An arginine on one helix of the target, a DsrE family protein from a Euryarchaeota archaeon, stands out from the rest of the binding site. In the starting model, three acidic side chains of a 66-residue minibinder gather around it.

The target sequence is: MAKALFLILTGKENAARADLGLISASRSVERKRYDDLKVVFFGASEEYITELSGPALDAFKILYNAGAVDSACIAVAERLGKKEKLESMGIKLLPSGERIAHYVNDGYQVISF

The starting binder is: SADQIEIIEAIIEDMKEQIEELKAKGDDPEAQEMVQELLEQLQEMEAELKARKKKEGKKKKKKKEE

This is the structural model for those sequences.
């Protein structure tokens, strides 16, 4: 089975896509579709996930509790002024370029939202 | 690769389910906008799936001829 990296880039500007990424990732974890699944938030998604409600929030909680949430980009979080909020949610702030390279080098299939 | 095809197929299934859930909200303008956006993205992903399946078929044919 594959290893998947779900890279969620979009936020309010394309909420349908951001929600799809969260919901599909959570379903994939629950149904054990892959050998491993990790989520990296990189871009507008980093503000959007601080404002989740409904099914998207439920999906995020599933991913978080499963240990699937790798990180959000520290540079973007600082630029958006969301560093402290994201940390309070338990999300690690790391350099996304290095995290993506780590997973690519470890054989993960990348799909972006 | 076959792994990428599997992942894309699963996402397409999830996208179709999400579209149906949003349509069930009836005339909600926000839900209707999200449906339209997902339908456009679904079309793009189905085209990508078809292209990847075609490439994967060519790889299998090429390997068999060797």
């Amino acid at each position: 089975m594959a290893k998947a990296l779900f890279l969620i880039l979009t936020g309010k500007e394309n909420a349908a896509r951001a929600d799809l990424g969260l919901i599909s990732a959570s379903r994939s974890v629950e149904r054990k579709r892959y050998d491993d699944l990790k989520v990296v938030f990189f871009g507008a998604s980093e503000e959007y996930i601080t404002e989740l409600s409904g099914p998207a929030l439920d999906a995020f909680k599933i991913l978080y509790n499963a240990g699937a949430v790798d990180s959000a980009c520290i540079a973007v979080a600082e630029r958006l002024g969301k560093k402290e909020k994201l940390e309070s949610m338990g999300i690690k702030l790391l350099p996304s370029g290095e995290r993506i390279a780590h997973y690519v080098n470890d054989g993960y299939q990348v799909i972006s939202f | 690769s076959a792994d990428q095809i599997e992942i894309i197929e699963a996402i397409i299934e999830d996208m179709k389910e999400q579209i149906e859930e949003l349509k069930a909200k009836g005339d909600d303008p926000e839900a209707q906008e999200m449906v339209q956006e997902l339908l456009e993205q679904l079309q793009e992903m189905e085209a990508e799936l078809k292209a990847r399946k075609k490439k994967e078929g060519k790889k299998k044919k090429k390997k068999k001829e060797e």

Every structure here is computed, and every outcome reflects a predicted interface rather than a measured affinity.

That arginine is the target's Arg27, and its partners are Asp14, Glu17 and Glu21 on the binder's first helix. Earlier in that helix, Ile7 and Ile11 rest against the target's strands, while the binder's second helix passes the target's Ala16 and Arg17. Each round makes one or more swaps in the reference, meaning the best design so far, and is judged against it.

## Round 1: position 11

After Ile11→Leu, is the binder predicted to hold the target more or less avidly? Less avidly, it seems.

Leucine touches the same target residues as isoleucine: Phe6, Ile111 and Phe113. The losses come elsewhere, as the binder's Gln4 stops packing against the target's Gln109 and its Gln41 gives up a hydrogen bond to the target's Asn14. Moving the branch point of the side chain may subtly change how the helix sits. Ile11 stays.

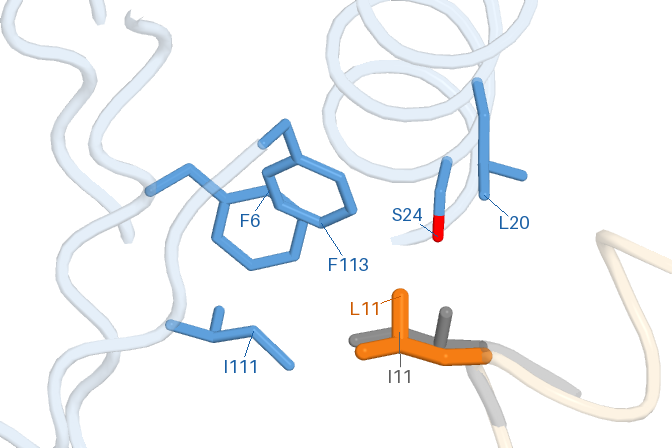
Ile11→Leu near the target's Phe6, Ile111 and Phe113, with the old side chain in gray, the new one in orange and target residues in blue. In every panel, a dashed line is a polar contact in that particular model; some don't hold up in repeat predictions, and the text doesn't count them.

## Round 2: positions 4 and 11

What happens to predicted affinity with Gln4→Asn/Ile11→Tyr? It falls sharply.

The model can no longer place the binder with confidence. Asparagine may be too short to keep Gln4's hydrogen bond to the target's Gln109, while tyrosine brings a broad ring and a hydroxyl to the oily patch that Ile11 covers. Either could be responsible, and neither is kept.

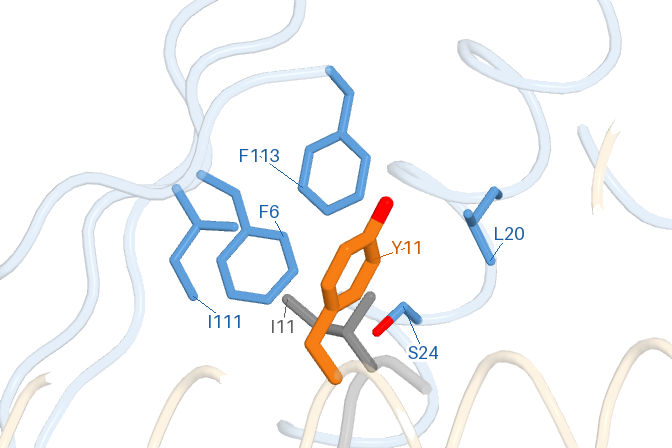
Ile11→Tyr beside the target's Phe6, Leu20, Ile111 and Phe113.

## Round 3: position 14

Does Asp14→Met help or hurt predicted binding? It hurts badly.

In the reference, the binder's Asp14 hydrogen-bonds to the target's Ser24 and forms salt bridges with Arg27 and Arg33, with a further backbone hydrogen bond involving Arg27. Methionine has no charge to offer those arginines, and the variant has no reliable docked position. The aspartate looks like an anchor, and it remains.

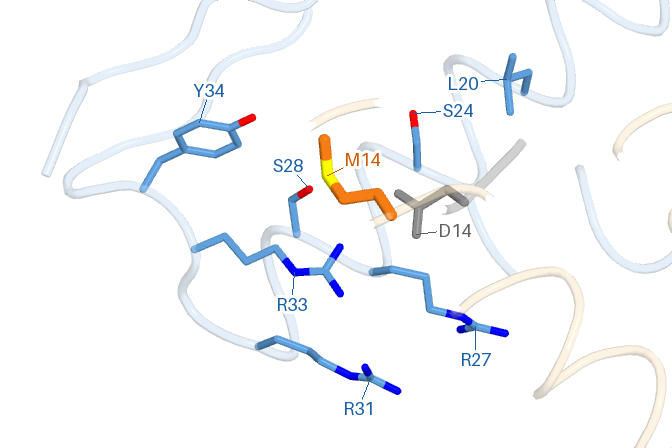
Asp14→Met among the target's Ser24, Arg27, Arg31 and Arg33.

## Round 4: position 41

Is binding lost in the model with Gln41→Leu? No, predicted binding improves.

On the binder's second helix, Gln41 hydrogen-bonds to the target's Asn14 and Arg17. Leucine surrenders both bonds but still lies against Arg17 and now reaches the target's Leu20. The binder's Ile11 also picks up Leu20, and its Ser1 gains a hydrogen bond to the target's Gln109. Covering nonpolar surface, which can include an arginine's carbon stem, is probably worth more here than hydrogen bonds that water could replace. This design becomes the reference.

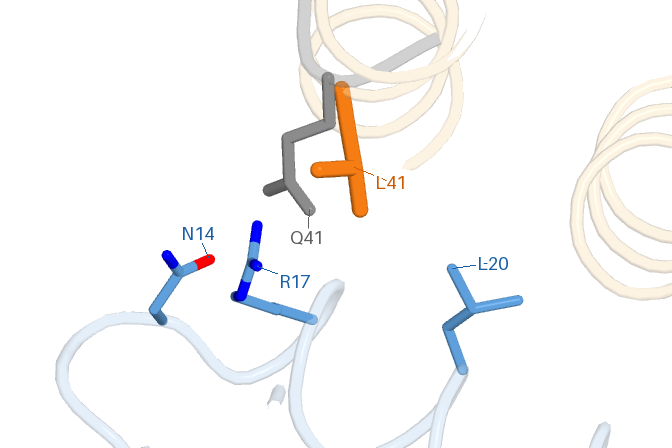
Gln41→Leu next to the target's Asn14, Arg17 and Leu20.

## Round 5: positions 7 and 11

With Ile7→Trp/Ile11→Tyr, should we expect more or less avid binding? Far less avid, the model suggests.

The binder's Ile7 normally nestles against the target's Tyr34, Gln109 and Ile111, with Ile11 one turn along. Two large rings may simply not fit there, and no dependable complex emerges. Tyr11 has now appeared in two such variants, which makes it suspect, though it is never tested alone. Both isoleucines stay.

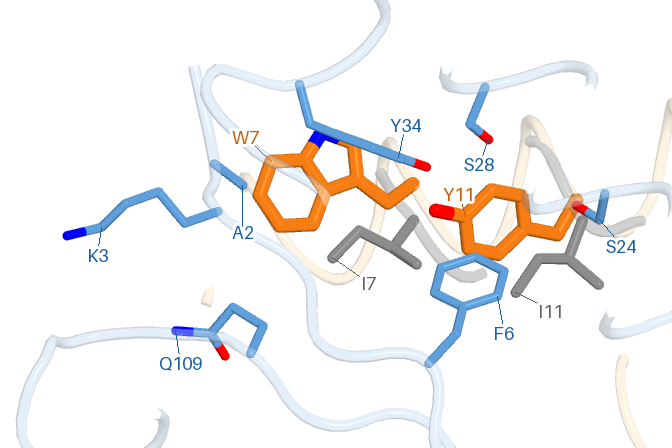
Ile7→Trp/Ile11→Tyr laid onto the earlier design's pose, near the target's Phe6, Tyr34 and Gln109.

## Round 6: position 1

How does predicted affinity respond to Ser1→Tyr? It drops steeply.

Ser1, at the binder's tip, hydrogen-bonds to the target's Gln109, whereas tyrosine finds no lasting partner. Yet the starting design managed without that bond, so the contacts do not really explain a drop this large. Serine is retained.

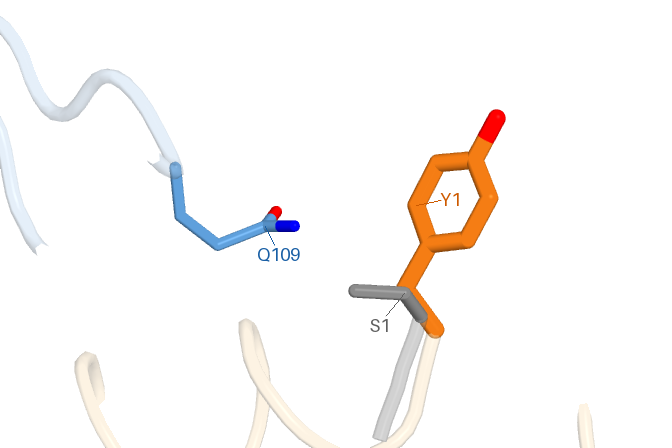
Ser1→Tyr beside the target's Gln109.

## Round 7: positions 14 and 15

Is Asp14→Glu/Met15→Gln expected to help or hurt? It hurts predicted binding a great deal.

Glutamate keeps the charge but adds a carbon, which may misalign it with the target's Ser24, Arg27 and Arg33. Glutamine puts a polar amide where the binder's Met15 leans on the target's Leu20. The docking becomes uncertain, and the blame cannot be divided between the swaps. Both are dropped.

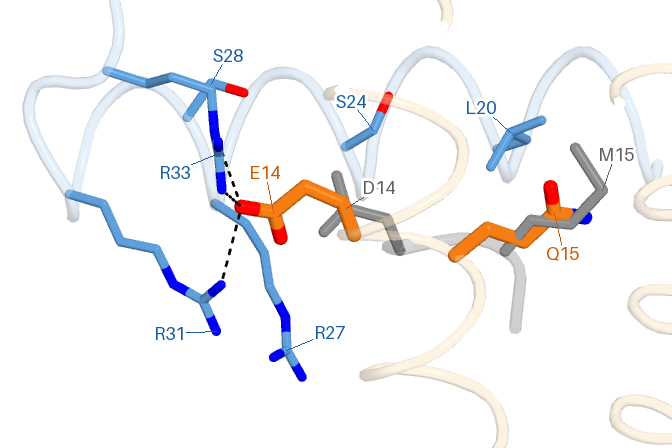
Asp14→Glu/Met15→Gln near the target's Leu20, Ser24, Arg27 and Arg33.

## Round 8: position 18

Does Gln18→Met cost any predicted binding? No, the model shows a gain.

Gln18, on the binder's first helix, only grazes the target's Leu20 and Ile23. Methionine settles against both, and its flexible, nonpolar chain is a plausible match for those two hydrocarbon side chains. The binder's Asp14 also adds a salt bridge to the target's Arg31, while its Glu37 slips off the target's Ala16. Met18 joins Leu41 in the reference.

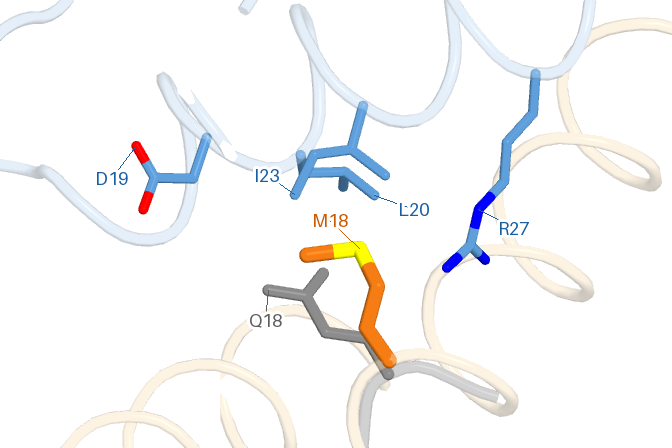
Gln18→Met beside the target's Leu20, Ile23 and Arg27.

## Round 9: position 38

After Leu38→Gln, is the modelled binding more or less avid? Less avid, by the look of it.

The binder's Leu38 covers the target's Ala16, and glutamine trades that for a hydrogen bond to the alanine's backbone. The binder's Met34 loses Ala16 too, although Leu41 moves onto it and Gln4 reaches the target's Ile111. The new bond apparently does not repay the lost nonpolar contact, so Leu38 stays.

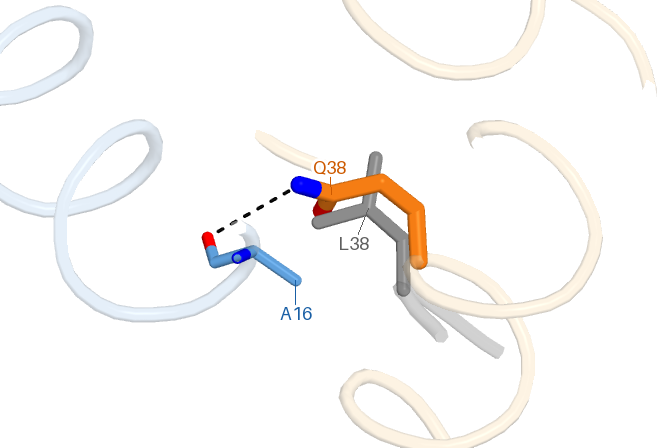
Leu38→Gln next to the target's Ala16.

## Round 10: position 20

What does Glu20→Ala do to predicted affinity? It holds about steady.

Neither side chain at the binder's position 20 makes a consistent contact with the target. Both are comfortable in a helix, so there is little reason for a change. The reference keeps Glu20.

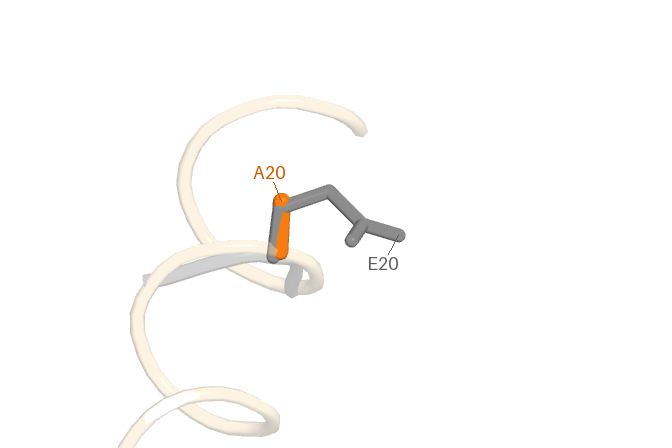
Glu20→Ala, with no target residue close enough to be drawn.

## Round 11: position 10

Does Ala10→Gly help or hurt in the model? Neither, to any clear degree.

The binder's Ala10 rests on the target's Arg33, while glycine merely brushes Ser24, Arg33 and Tyr34. The binder's Ile7 and Ile11 gain packing around the target's strands, but Ser1's hydrogen bond, Asp14's backbone bond and Leu41's contact with the target's Leu20 disappear. These shifts may cancel out, and alanine is kept.

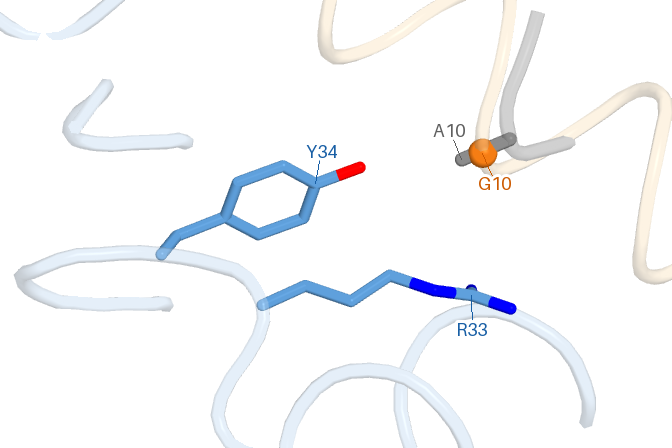
Ala10→Gly near the target's Arg33 and Tyr34.

## Round 12: position 6

Is predicted binding lost with Glu6→Met? No, it is essentially preserved.

The binder's Glu6 has no regular partner, whereas methionine reaches the target's Tyr34. That added contact brings no clear benefit, perhaps because it lies at the exposed rim of the site. The swap is not carried forward.

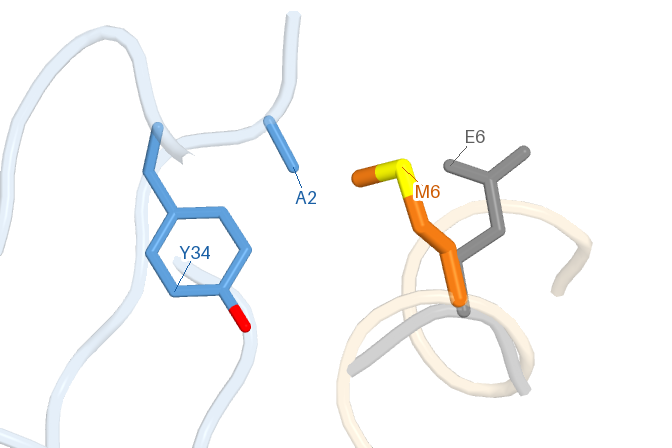
Glu6→Met beside the target's Ala2 and Tyr34.

## Round 13: positions 18 and 41

Following Met18→Glu/Leu41→Glu, does the model bind more or less avidly? Much less avidly, it appears.

Both glutamates find salt bridges, Glu18 with the target's Arg27 and Glu41 with its Arg17. They also keep packing against the target's Ile23 and Arg17, respectively, but both lose Leu20. Stripping water from a charged group is costly, and the new pairings probably cannot make up for that and the lost nonpolar cover. The separate effects are unknown, and Met18 and Leu41 remain.

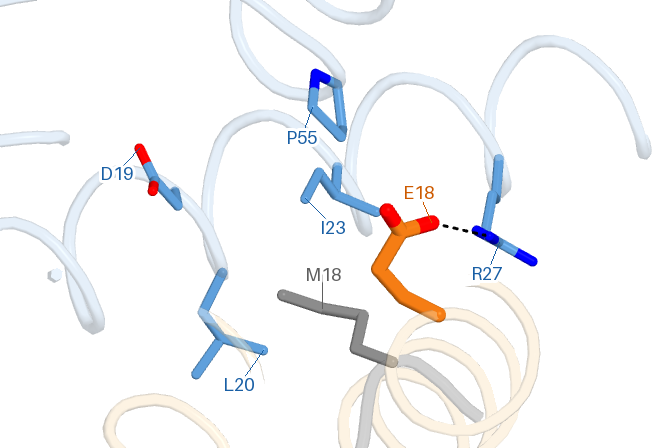
Met18→Glu near the target's Leu20, Ile23 and Arg27.

## Round 14: position 10

How does Ala10→Val change predicted affinity? It barely moves.

Valine sits on the target's Arg33 just as alanine does, though the binder's Asp14 loses its packing on Arg27 and its salt bridge to Arg31. With glycine, alanine and valine all faring alike, this position seems tolerant of small residues. Ala10 stays.

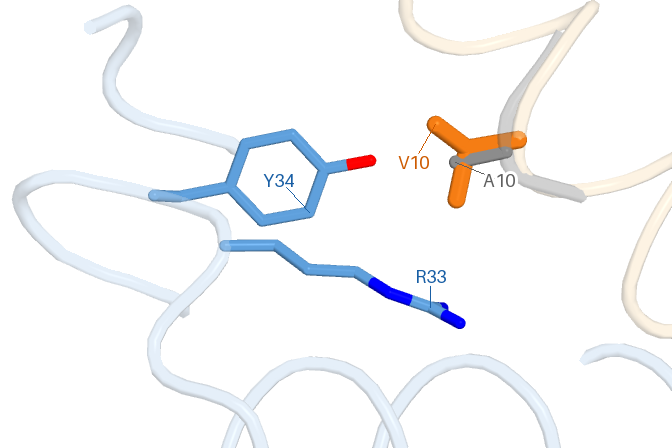
Ala10→Val beside the target's Arg33 and Tyr34.

## Round 15: position 59

Is Lys59→Arg a help or a hindrance to predicted binding? It is neither.

This swap exchanges one positive charge for another in the lysine-rich end of the binder's second helix. Neither residue engages the target in any sustained way, and the reference is unchanged.

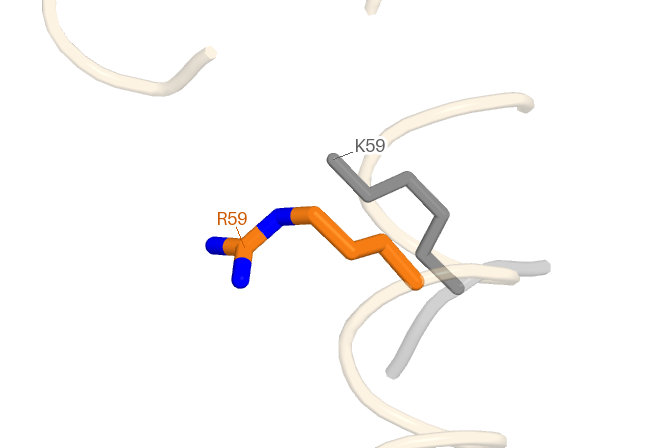
Lys59→Arg, with no target residue near enough to show.

## Round 16: position 37

Is any binding expected to be lost with Glu37→Lys? No, the prediction stays about level.

Glutamate and lysine alike only skim the target's Ala16. Even reversing the charge has little effect, presumably because this binder side chain is mostly in water. Glu37 is retained.

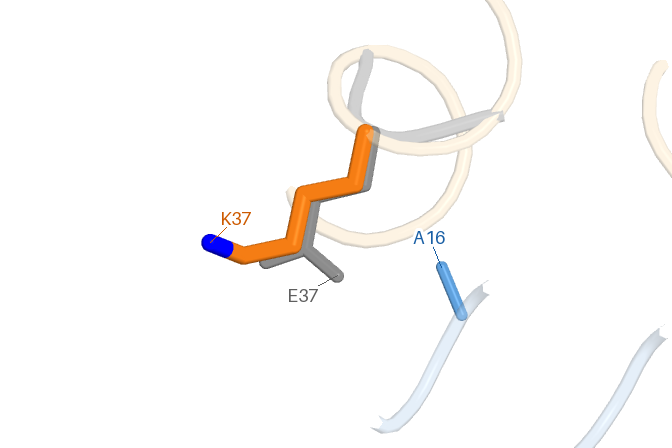
Glu37→Lys near the target's Ala16.

## Round 17: position 41

After Leu41→Met, is binding predicted to be more or less avid? Apparently neither, as it looks much the same.

Methionine keeps the target's Arg17 and exchanges Leu20 for Ala16. Among other shifts, the binder's Gln4 replaces Ser1 as the hydrogen-bond partner of the target's Gln109, and the binder's Glu13 pairs with Arg31. Nonpolar character seems to matter more at position 41 than exact shape. Leucine stays.

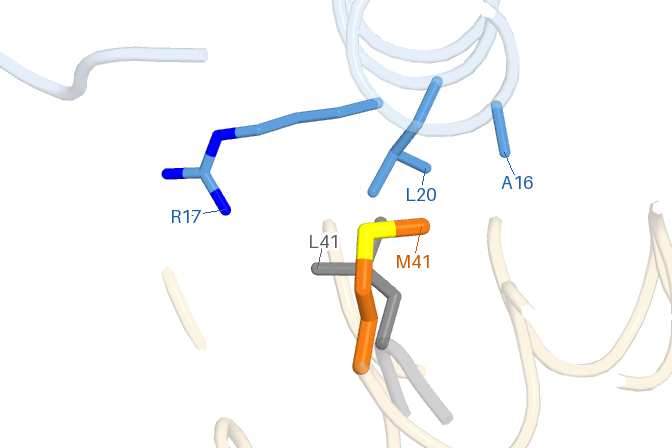
Leu41→Met among the target's Ala16, Arg17 and Leu20.

## Round 18: positions 4 and 45

What becomes of predicted affinity with Gln4→Met/Met45→Phe? It rises.

The binder's Met4 packs against the target's Gln109, as glutamine did. On the second helix, Met45 hardly reaches the target's Leu20, but phenylalanine lies against both Leu20 and Phe113. Meanwhile the binder's Leu41 shifts from Leu20 to Ala16, Glu37 regains Ala16, Ile11 gains contact with Ile111, and Asp14 loses its backbone hydrogen bond. A ring that bridges two nonpolar target residues is an appealing explanation, but neither swap is tested alone. Both are kept.

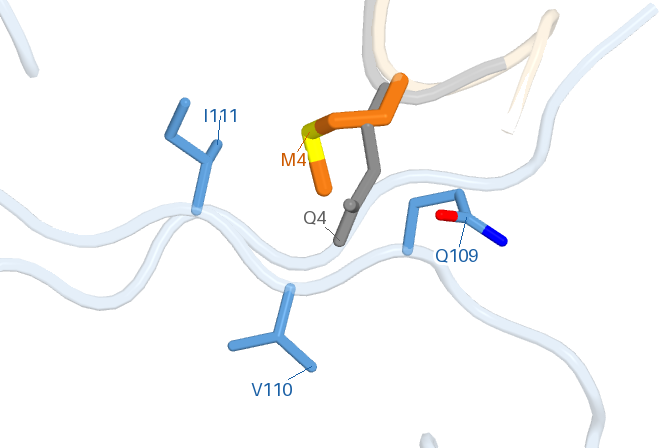
Gln4→Met beside the target's Gln109, Val110 and Ile111.

## What this target wants

The best design overall comes from round 18 and carries Gln4→Met/Gln18→Met/Gln41→Leu/Met45→Phe. Its modelled interface is confident, and its predicted binding is far better than that of the starting binder.

Its sequence is: SADMIEIIEAIIEDMKEMIEELKAKGDDPEAQEMVQELLELLQEFEAELKARKKKEGKKKKKKKEE

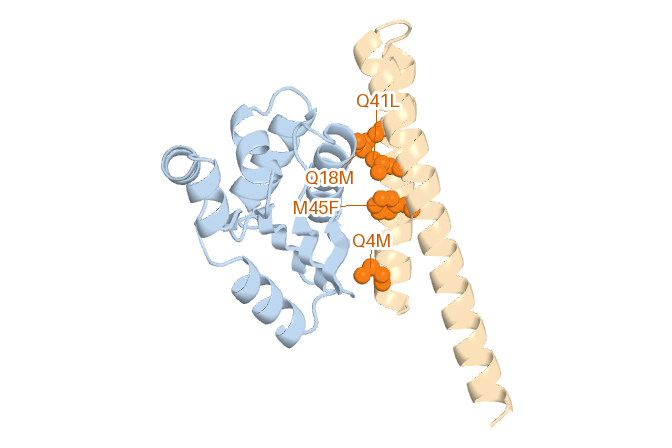
The whole final complex, with the target in pale blue, the binder in pale orange and side chains that differ from the start as orange spheres.

The predictions favor nonpolar cover around the target's Leu20, supplied by the binder's Ile11, Met15, Met18 and Phe45. Beside Ala16 and Arg17, they favor leucine at binder position 38 and leucine or methionine at 41. Against the target's strands, the isoleucines at 7 and 11 are best left in place, since even leucine at 11 fares worse.

For the target's charged patch, the models favor aspartate at binder position 14, meeting Ser24 and the nearby arginines, with Glu17 and Glu21 pairing with Arg27. Binder positions 6, 10, 20, 37 and 59 tolerate the swaps tried but gain nothing clear from them.

The predictions argue against removing Asp14's charge, placing tyrosine at position 1 or crowding positions 7 and 11 with large rings. Above all, they discourage trading nonpolar packing near the target's Ala16 and Leu20 for polar side chains, even ones that make a new hydrogen bond or salt bridge.